Interviewer: What is the target?

Designer: A bacterial heavy-metal-associated domain-containing protein, possibly just one domain of it. The binder is a nanobody.

Interviewer: The target sequence is: MKENNISRYAEKKENALMETVVLKVSGMETEKDPKKVRRAAKQFEGVSKVTVNQETGEVEVGFEPPATLNVIKLAIEEEGFTVSE

The starting nanobody is: QVQLVESGGGLVQAGGSLRLSCVVSGSDISNYFMGWYRQAPGKQRELVAAIFRRGSLYYVDSVKGRFTISKDNAKKTVYLQMNSLKPEDTADYFCNLDSLEGGRLVVWGQGTQVTVSS

Computed backbone of the complex, before any changes:
């Protein structure tokens, strides 16, 4: 069986770069606040998915470089929310 | 049509300083995210410094205390003062603008090269 090293390498490299993290965000008091959190987190190149649960405060973020977790947290905090973890 | 033009890059010896400028045409900058990214050959692009639209500042850990981002809203210009430069700061530096609103506007400059020799 012929192995396609280029295709498998591309898949492995892509998967190794992608991260998914759940942040705990407090201060989402209005119905518009989830949208503010989503916009803040998605502003960076490399952020692919943001899912906000306003009831639990859990914000799931999928991202890869050049985005970093630290800049995403700061962006959410800049909009007036508190990020733990 | 919004355009960002970086300038101020060049060759400098380690320990030296450079000041990068990013001039924005076609838009105000007072309410936007403004950031400086860099990319070295074979490396992923990274955010170096930013001014968020409400005034918060970000710096990547490797440049804290050495680099200072600032802007002049009247001149529509964002600056990056780079002091105590190290060879690892060698990269192509890009300015970025992001409106963060509906009808989202994301604009990049074409970059300015910074080379720090030891």
């Amino acid at each position: 069986m012929k192995e396609n090293n280029i295709s498998r390498y591309a898949e492995k490299k892509e998967n190794a770069l992608m991260e998914t993290v759940v942040l705990k965000v407090s201060g989402m008091e209005t119905e518009k606040d989830p949208k503010k959190v989503r916009r803040a987190a998605k502003q960076f190149e490399g952020v692919s998915k943001v899912t906000v649960n306003q009831e639990t405060g859990e914000v799931e973020v999928g991202f890869e470089p050049p985005a970093t977790l630290n800049v995403i947290k700061l962006a959410i905090e800049e909009e007036g929310f508190t990020v733990s973890e | 049509q919004v355009q960002l033009v970086e300038s101020g890059g060049g060759l400098v010896q380690a320990g030296g300083s450079l000041r990068l400028s990013c001039v924005v045409s076609g838009s105000d900058i007072s309410n936007y995210f403004m950031g400086w990214y860099r990319q070295a050959p074979g490396k992923q692009r990274e955010l170096v410094a930013a001014i968020f639209r409400r005034g918060s500042l970000y710096y990547v850990d490797s440049v804290k205390g050495r680099f200072t981002i600032s802007k002049d809203n009247a001149k529509k210009t964002v600056y990056l003062q780079m002091n105590s430069l190290k060879p690892e700061d060698t990269a192509d530096y890009f300015c970025n603008l992001d409106s963060l609103e509906g009808g989202r506007l994301v604009v990049w400059g074409q970059g300015t090269q910074v080379t720090v020799s030891s």

What does the site look like?

Designer: It spans target helices bearing R39, Q43, V71, L74, A75, E78 and E79, and loops bearing F44, E45, P65 and P66. Numbering runs sequentially along each chain, without an antibody scheme. All structures and binding effects here are computed rather than measured.

Interviewer: Does L100I, in CDR3, weaken the interaction with the target?

Designer: No, the predicted interaction tightens greatly, and this becomes the working design. Leucine rests against target Q43, whereas isoleucine lies against R39, A40 and E79 and hydrogen-bonds to R39 through its backbone. The new shape seems to seat the loop between the two helices.

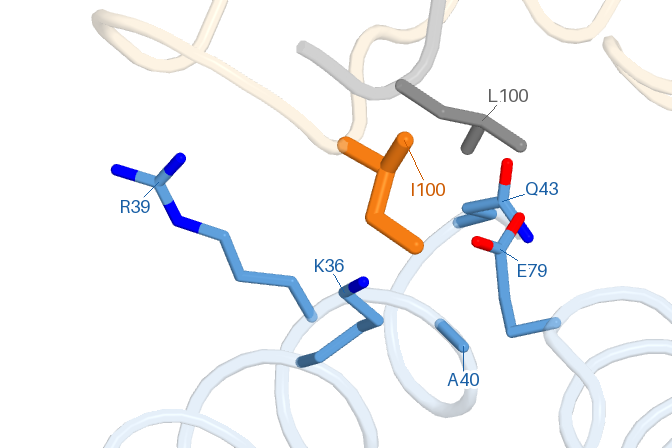
L100I is shown with the old side chain gray, the new one orange, and target K36, R39, A40, Q43 and E79 blue. Dashes in these pictures mark polar contacts in a single prediction; the description keeps to bonds found in a majority of the models.

Interviewer: Does the G55Y variant, in CDR2, bind more tightly than the working design?

Designer: No, predicted binding is far weaker, so glycine stays. Its backbone hydrogen-bonds to target E78, while the tyrosine variant cannot be placed reliably. This turn may need glycine's small size or flexibility.

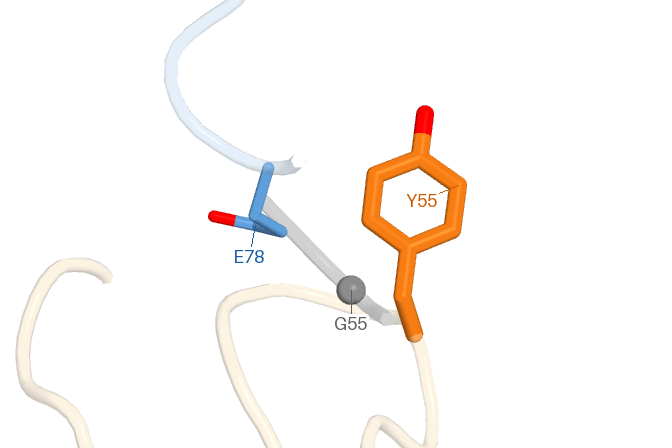
G55Y is laid onto the earlier pose beside target E78.

Interviewer: Would D98N, in CDR3, strengthen the binder's grip?

Designer: Yes, it strengthens modelled binding and is carried forward. Aspartate leans on target Q43, and asparagine adds a hydrogen bond to that residue's backbone. An amide can donate a hydrogen bond where a carboxylate cannot, which may outweigh the lost salt bridge between binder R45 and target E45.

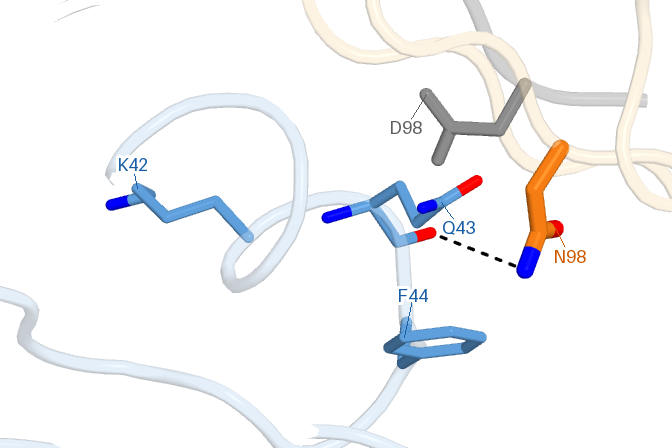
D98N appears with target K42, Q43 and F44.

Interviewer: What's the verdict on V106L, in CDR3?

Designer: Neutral. Predicted binding is about the same, and valine stays. Valine grazes target Q43, while the longer leucine settles against E45, an exchange that apparently gains little.

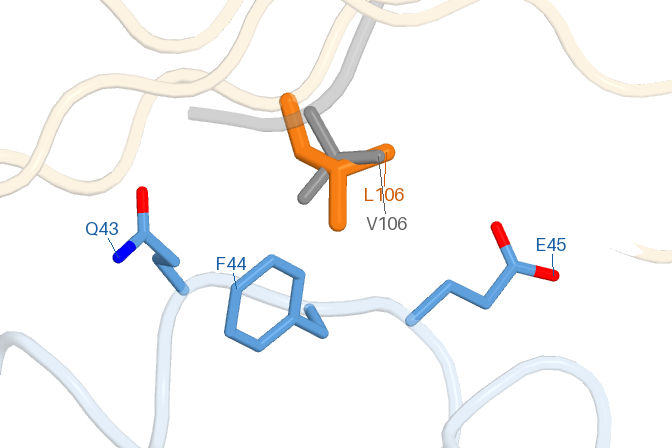
V106L appears with target Q43, F44 and E45.

Interviewer: Does the neighbouring substitution L105D weaken the interaction?

Designer: Yes, it is predicted to, so leucine remains. Neither residue touches the target consistently, leaving no direct explanation. Binder R53 and R54 each lose a hydrogen bond to target E78, so the effect may be indirect.

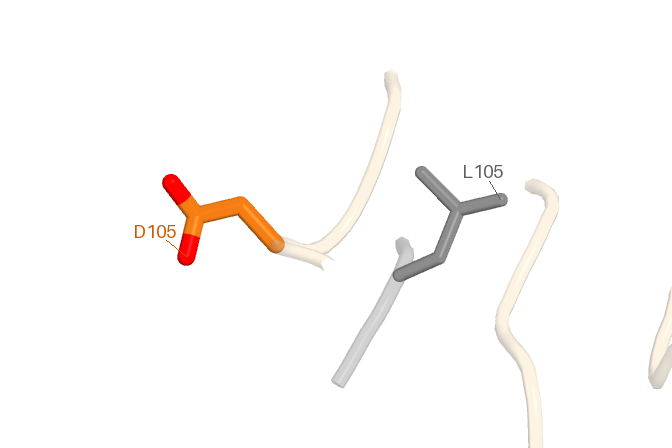
L105D is shown with no target residue near enough to draw.

Interviewer: With Y58L in CDR2 and E101G, G102D and G103D in CDR3, does the nanobody bind more tightly?

Designer: Yes, it is expected to bind more tightly, and all four join the working design. Binder L58 covers target V71 and L74 as tyrosine does. Binder positions 101 and 102 go from brushing target R39 to holding it, G101 by a backbone hydrogen bond and D102 by a salt bridge. Position 103 has no lasting contact either way. Engaging the arginine plausibly helps, but this step isolates no single substitution.

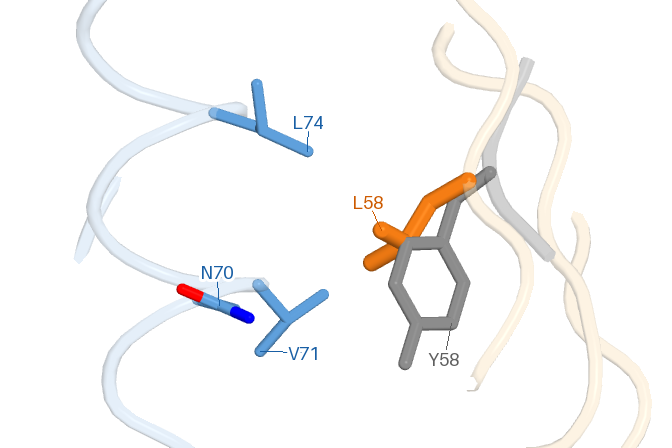
Y58L appears with target N70, V71 and L74.

Interviewer: Would F52L, in CDR2, strengthen the grip?

Designer: No, it greatly weakens the predicted grip, and phenylalanine is kept. The ring spreads over target V71, L74, A75 and E78. Leucine keeps the latter two and meets F44, but gives up V71 and L74. It seems too small to span this largely nonpolar patch.

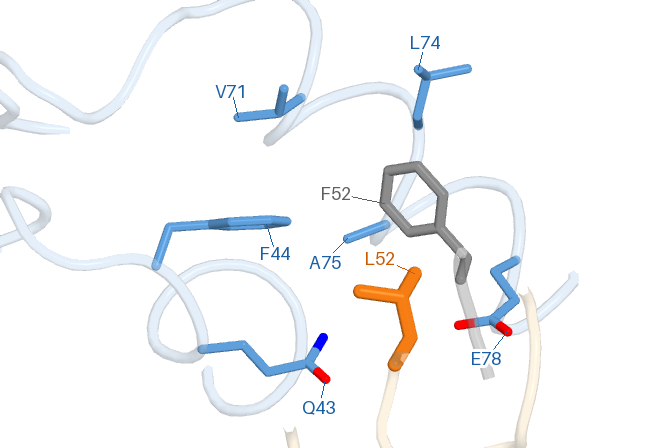
F52L appears with target F44, V71, L74, A75 and E78.

Interviewer: What's the verdict on N98D, in CDR3?

Designer: Unfavourable, with far weaker computed binding, so asparagine stays. Aspartate loses the hydrogen bond to the backbone of target Q43 and only skims that residue. Binder Y37 and Q44 also leave target P66 and P65. This reversal supports the idea that the amide matters.

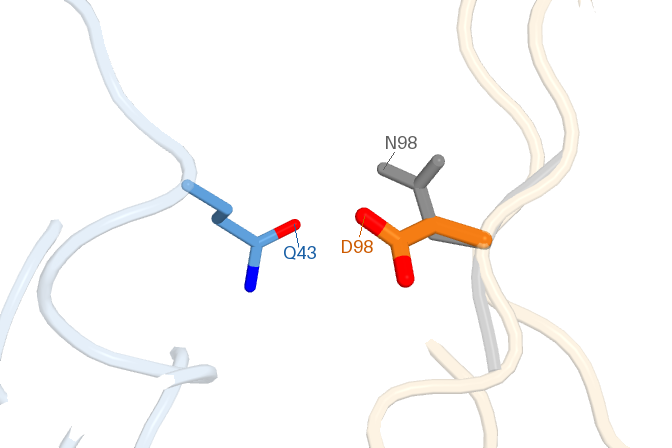
N98D appears near target Q43, with the old binder laid onto the new pose.

Interviewer: Does combining F33S in CDR1, G55P and S56L in CDR2, and N98T in CDR3 weaken the interaction?

Designer: Yes, the predicted interaction is much weaker, and none is retained. In the working design, F33 touches target F44 and V71, binder G55 and S56 hydrogen-bond to target E78, and binder N98 holds target Q43. The variant has no trustworthy pose, and the loss cannot be assigned to any one change.

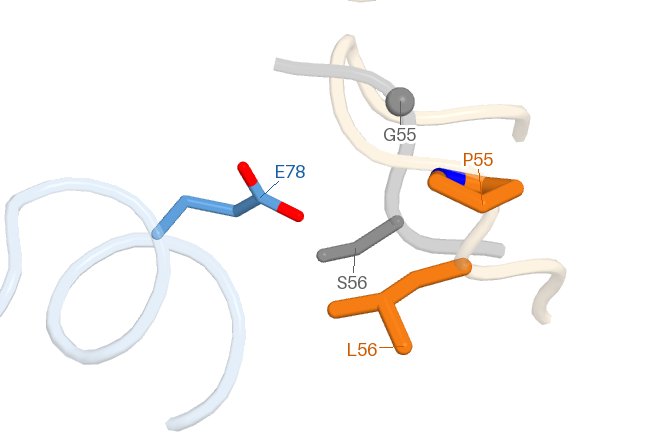
S56L and G55P appear with target E78.

Interviewer: Does a CDR3 variant with S99N, I100L, D102G and R104G bind more tightly?

Designer: No, modelled binding is far weaker, so the set is dropped. Binder position 99 still only grazes target Q43. Leucine at 100 hydrogen-bonds to that glutamine, backbone to backbone, but leaves target R39 and E79. The glycines remove both the salt bridge to R39 and a positive charge near it. Releasing R39 may be the cost, though the four effects are entangled.

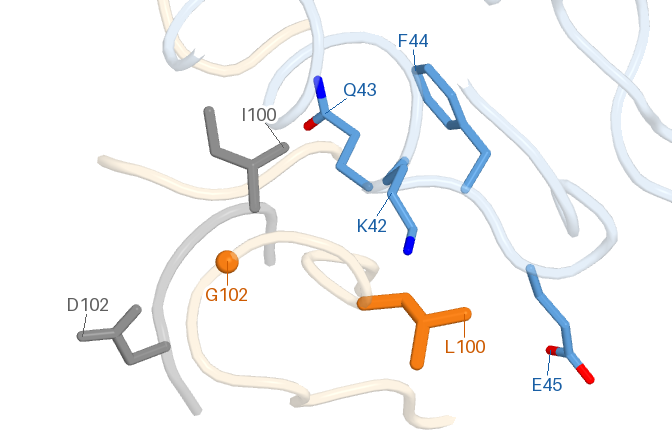
I100L and D102G appear with target K42, Q43, F44 and E45, the old binder laid onto the new pose.

Interviewer: Would F52K, in CDR2, strengthen the grip?

Designer: No, predicted binding falls sharply, and phenylalanine stays. Its ring lies across target V71, L74, A75 and E78, whereas the lysine variant finds no dependable placement. Burying a charge against the nonpolar residues is probably costly, even with E78 nearby.

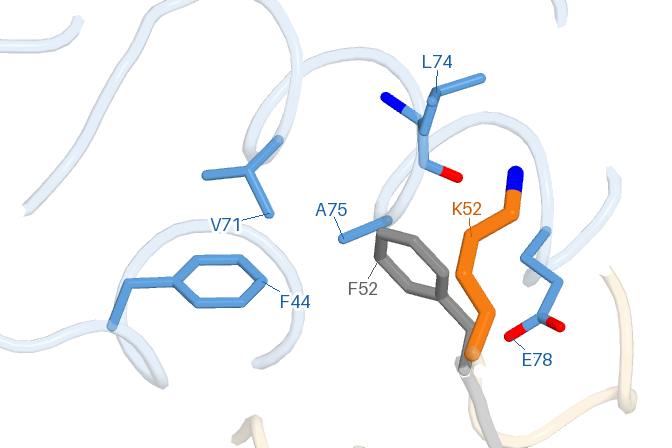
F52K is laid onto the earlier pose with target F44, V71, L74, A75 and E78.

Interviewer: What's the verdict on F52E?

Designer: Unfavourable, with much weaker predicted binding, so it is set aside. The pose shifts, and glutamate leaves the ring's patch to hydrogen-bond with target Q43, ending up near the negative E79. Binder R53 also loses its salt bridge to target E79. Lost packing and charge repulsion probably both contribute.

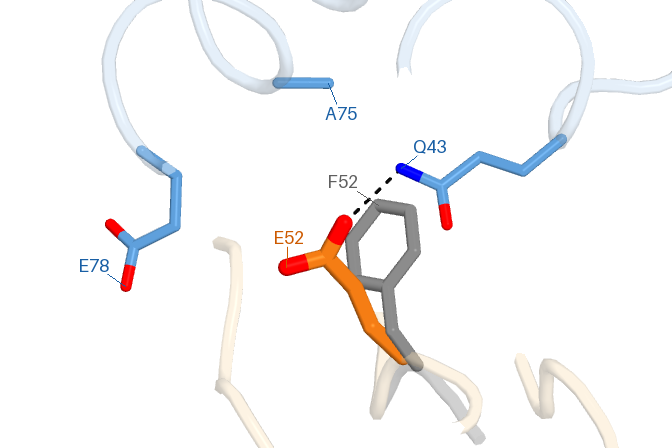
F52E appears with target Q43, A75 and E78, the old binder laid onto the new pose.

Interviewer: Does I100N, in CDR3, weaken the interaction?

Designer: No, the computed interaction is essentially unaffected, and isoleucine remains. Asparagine gives up contact with target Q43 and the backbone hydrogen bond to R39, but still rests on R39 and hydrogen-bonds to E79. Both residues reach R39 and E79 while leucine does not, suggesting that this reach matters more than hydrophobicity.

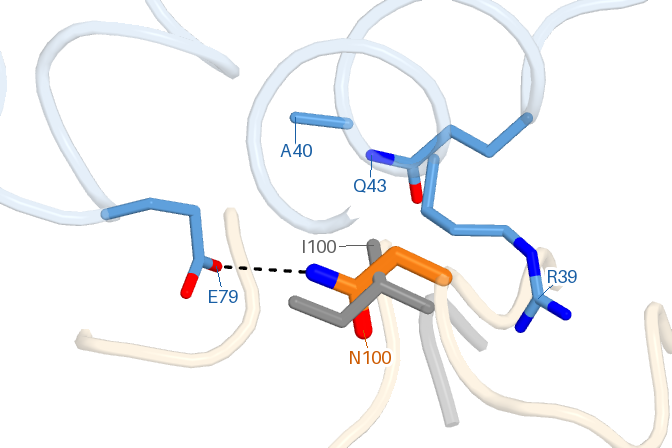
I100N appears with target R39, A40, Q43 and E79.

Interviewer: Does the F52I variant, in CDR2, bind more tightly?

Designer: No, it is expected to bind far more weakly, and phenylalanine is retained. The pose moves, and isoleucine, like leucine, touches target F44, A75 and E78 while missing V71 and L74. Being nonpolar seems insufficient here without the ring's broad, flat face.

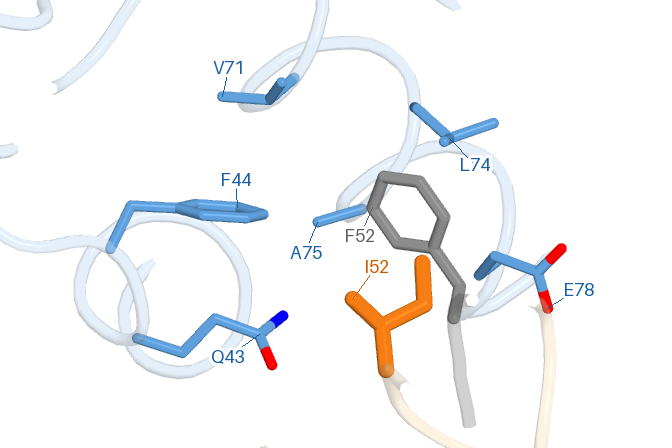
F52I appears with target F44, V71, L74, A75 and E78.

Interviewer: Would G55P alone, in CDR2, strengthen the grip?

Designer: No, it weakens the modelled grip, so glycine stays. The backbone hydrogen bond to target E78 gives way to a glancing contact. Proline has no backbone NH to donate, but tyrosine has one and also fares badly, so glycine's compactness or conformational freedom probably counts too.

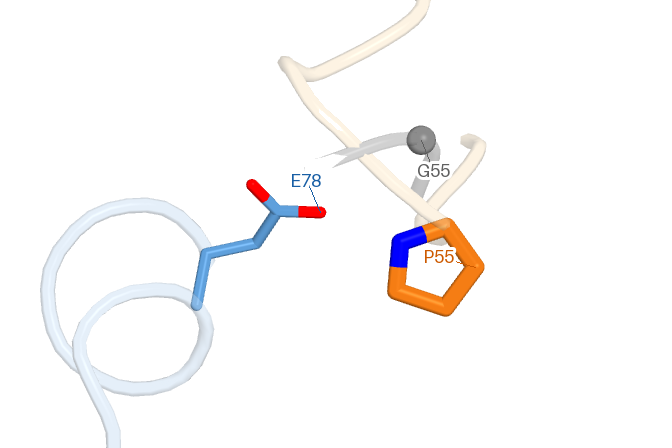
G55P appears with target E78.

Interviewer: What's the verdict on F33L, in CDR1?

Designer: Unfavourable. Predicted binding is far weaker, and leucine is not adopted. Phenylalanine bridges target F44 and V71, while leucine sits on Q43 and F44. Binder R53 and G55 also lose backbone hydrogen bonds to target E78, suggesting that the ring helps position CDR2.

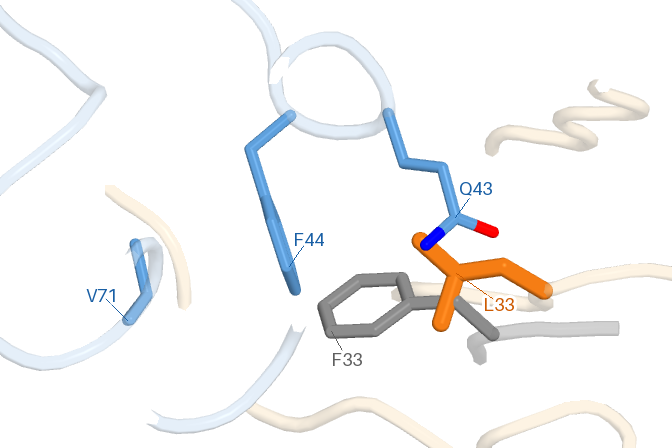
F33L appears with target Q43, F44 and V71.

Interviewer: Does F33R weaken the interaction?

Designer: Yes, the predicted loss is large, so phenylalanine stays. Arginine keeps contact with target F44 and hydrogen-bonds to Q43, but misses V71. Binder framework residues Y37, Q44 and L47 lose contacts as well. The new bond apparently cannot replace a ring spanning both hydrophobic residues.

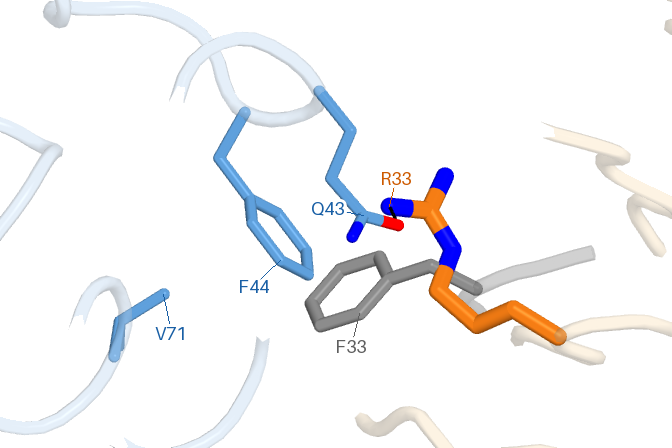
F33R appears with target Q43, F44 and V71.

Interviewer: Does the S56T variant, in CDR2, bind more tightly?

Designer: No, computed binding is essentially unchanged, and serine is kept. Both residues lie against target E78 and hydrogen-bond to it through backbone and side chain. Threonine preserves the hydroxyl, and its extra methyl seems to make little difference.

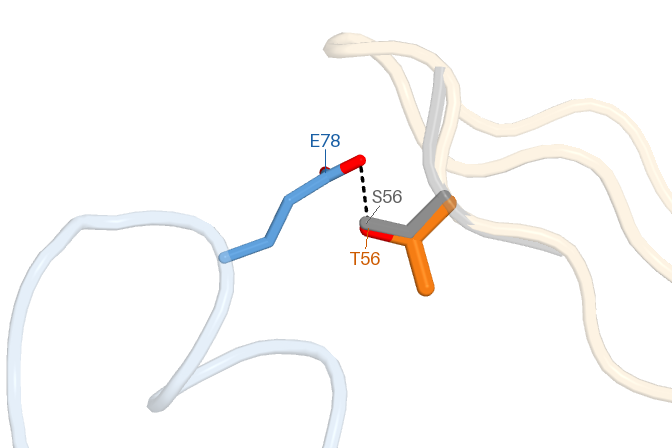
S56T appears with target E78.

Interviewer: Which design comes out best overall?

Designer: The one carrying Y58L, D98N, L100I, E101G, G102D and G103D. It is predicted to bind far better than the starting nanobody, with a confidently modelled interface. Its sequence is: QVQLVESGGGLVQAGGSLRLSCVVSGSDISNYFMGWYRQAPGKQRELVAAIFRRGSLLYVDSVKGRFTISKDNAKKTVYLQMNSLKPEDTADYFCNLNSIGDDRLVVWGQGTQVTVSS

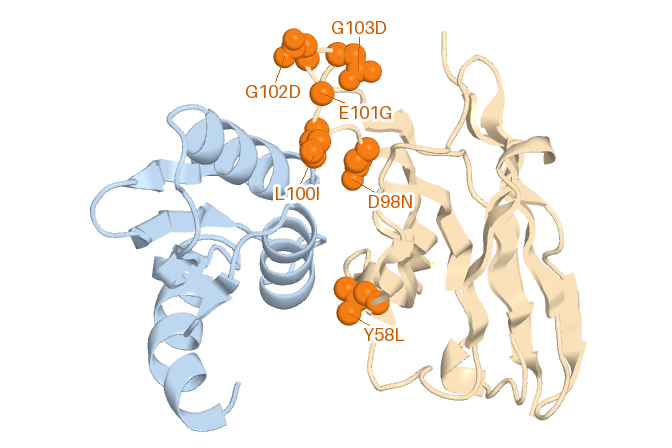
The final complex shows the target in pale blue and the binder in pale orange, with side chains that differ from the start as orange spheres.

Interviewer: So what does this target want from a binder?

Designer: The predictions favour phenylalanine at binder positions 33 and 52, covering target F44, V71, L74 and A75, with nonpolar L47 and L58 alongside. In CDR2, they favour a backbone that hydrogen-bonds to target E78, with glycine at 55 and serine or threonine at 56, while binder R53 pairs with target E79.

In CDR3, they favour asparagine at 98 for the backbone of target Q43, and a residue at 100 that reaches target R39 and E79, as isoleucine and asparagine do. Binder G101 and D102 also engage that arginine, though their benefit is seen only as part of a group.

The predictions argue against aliphatic or charged replacements for either ring, tyrosine or proline at binder position 55, and aspartate at 98 or 105.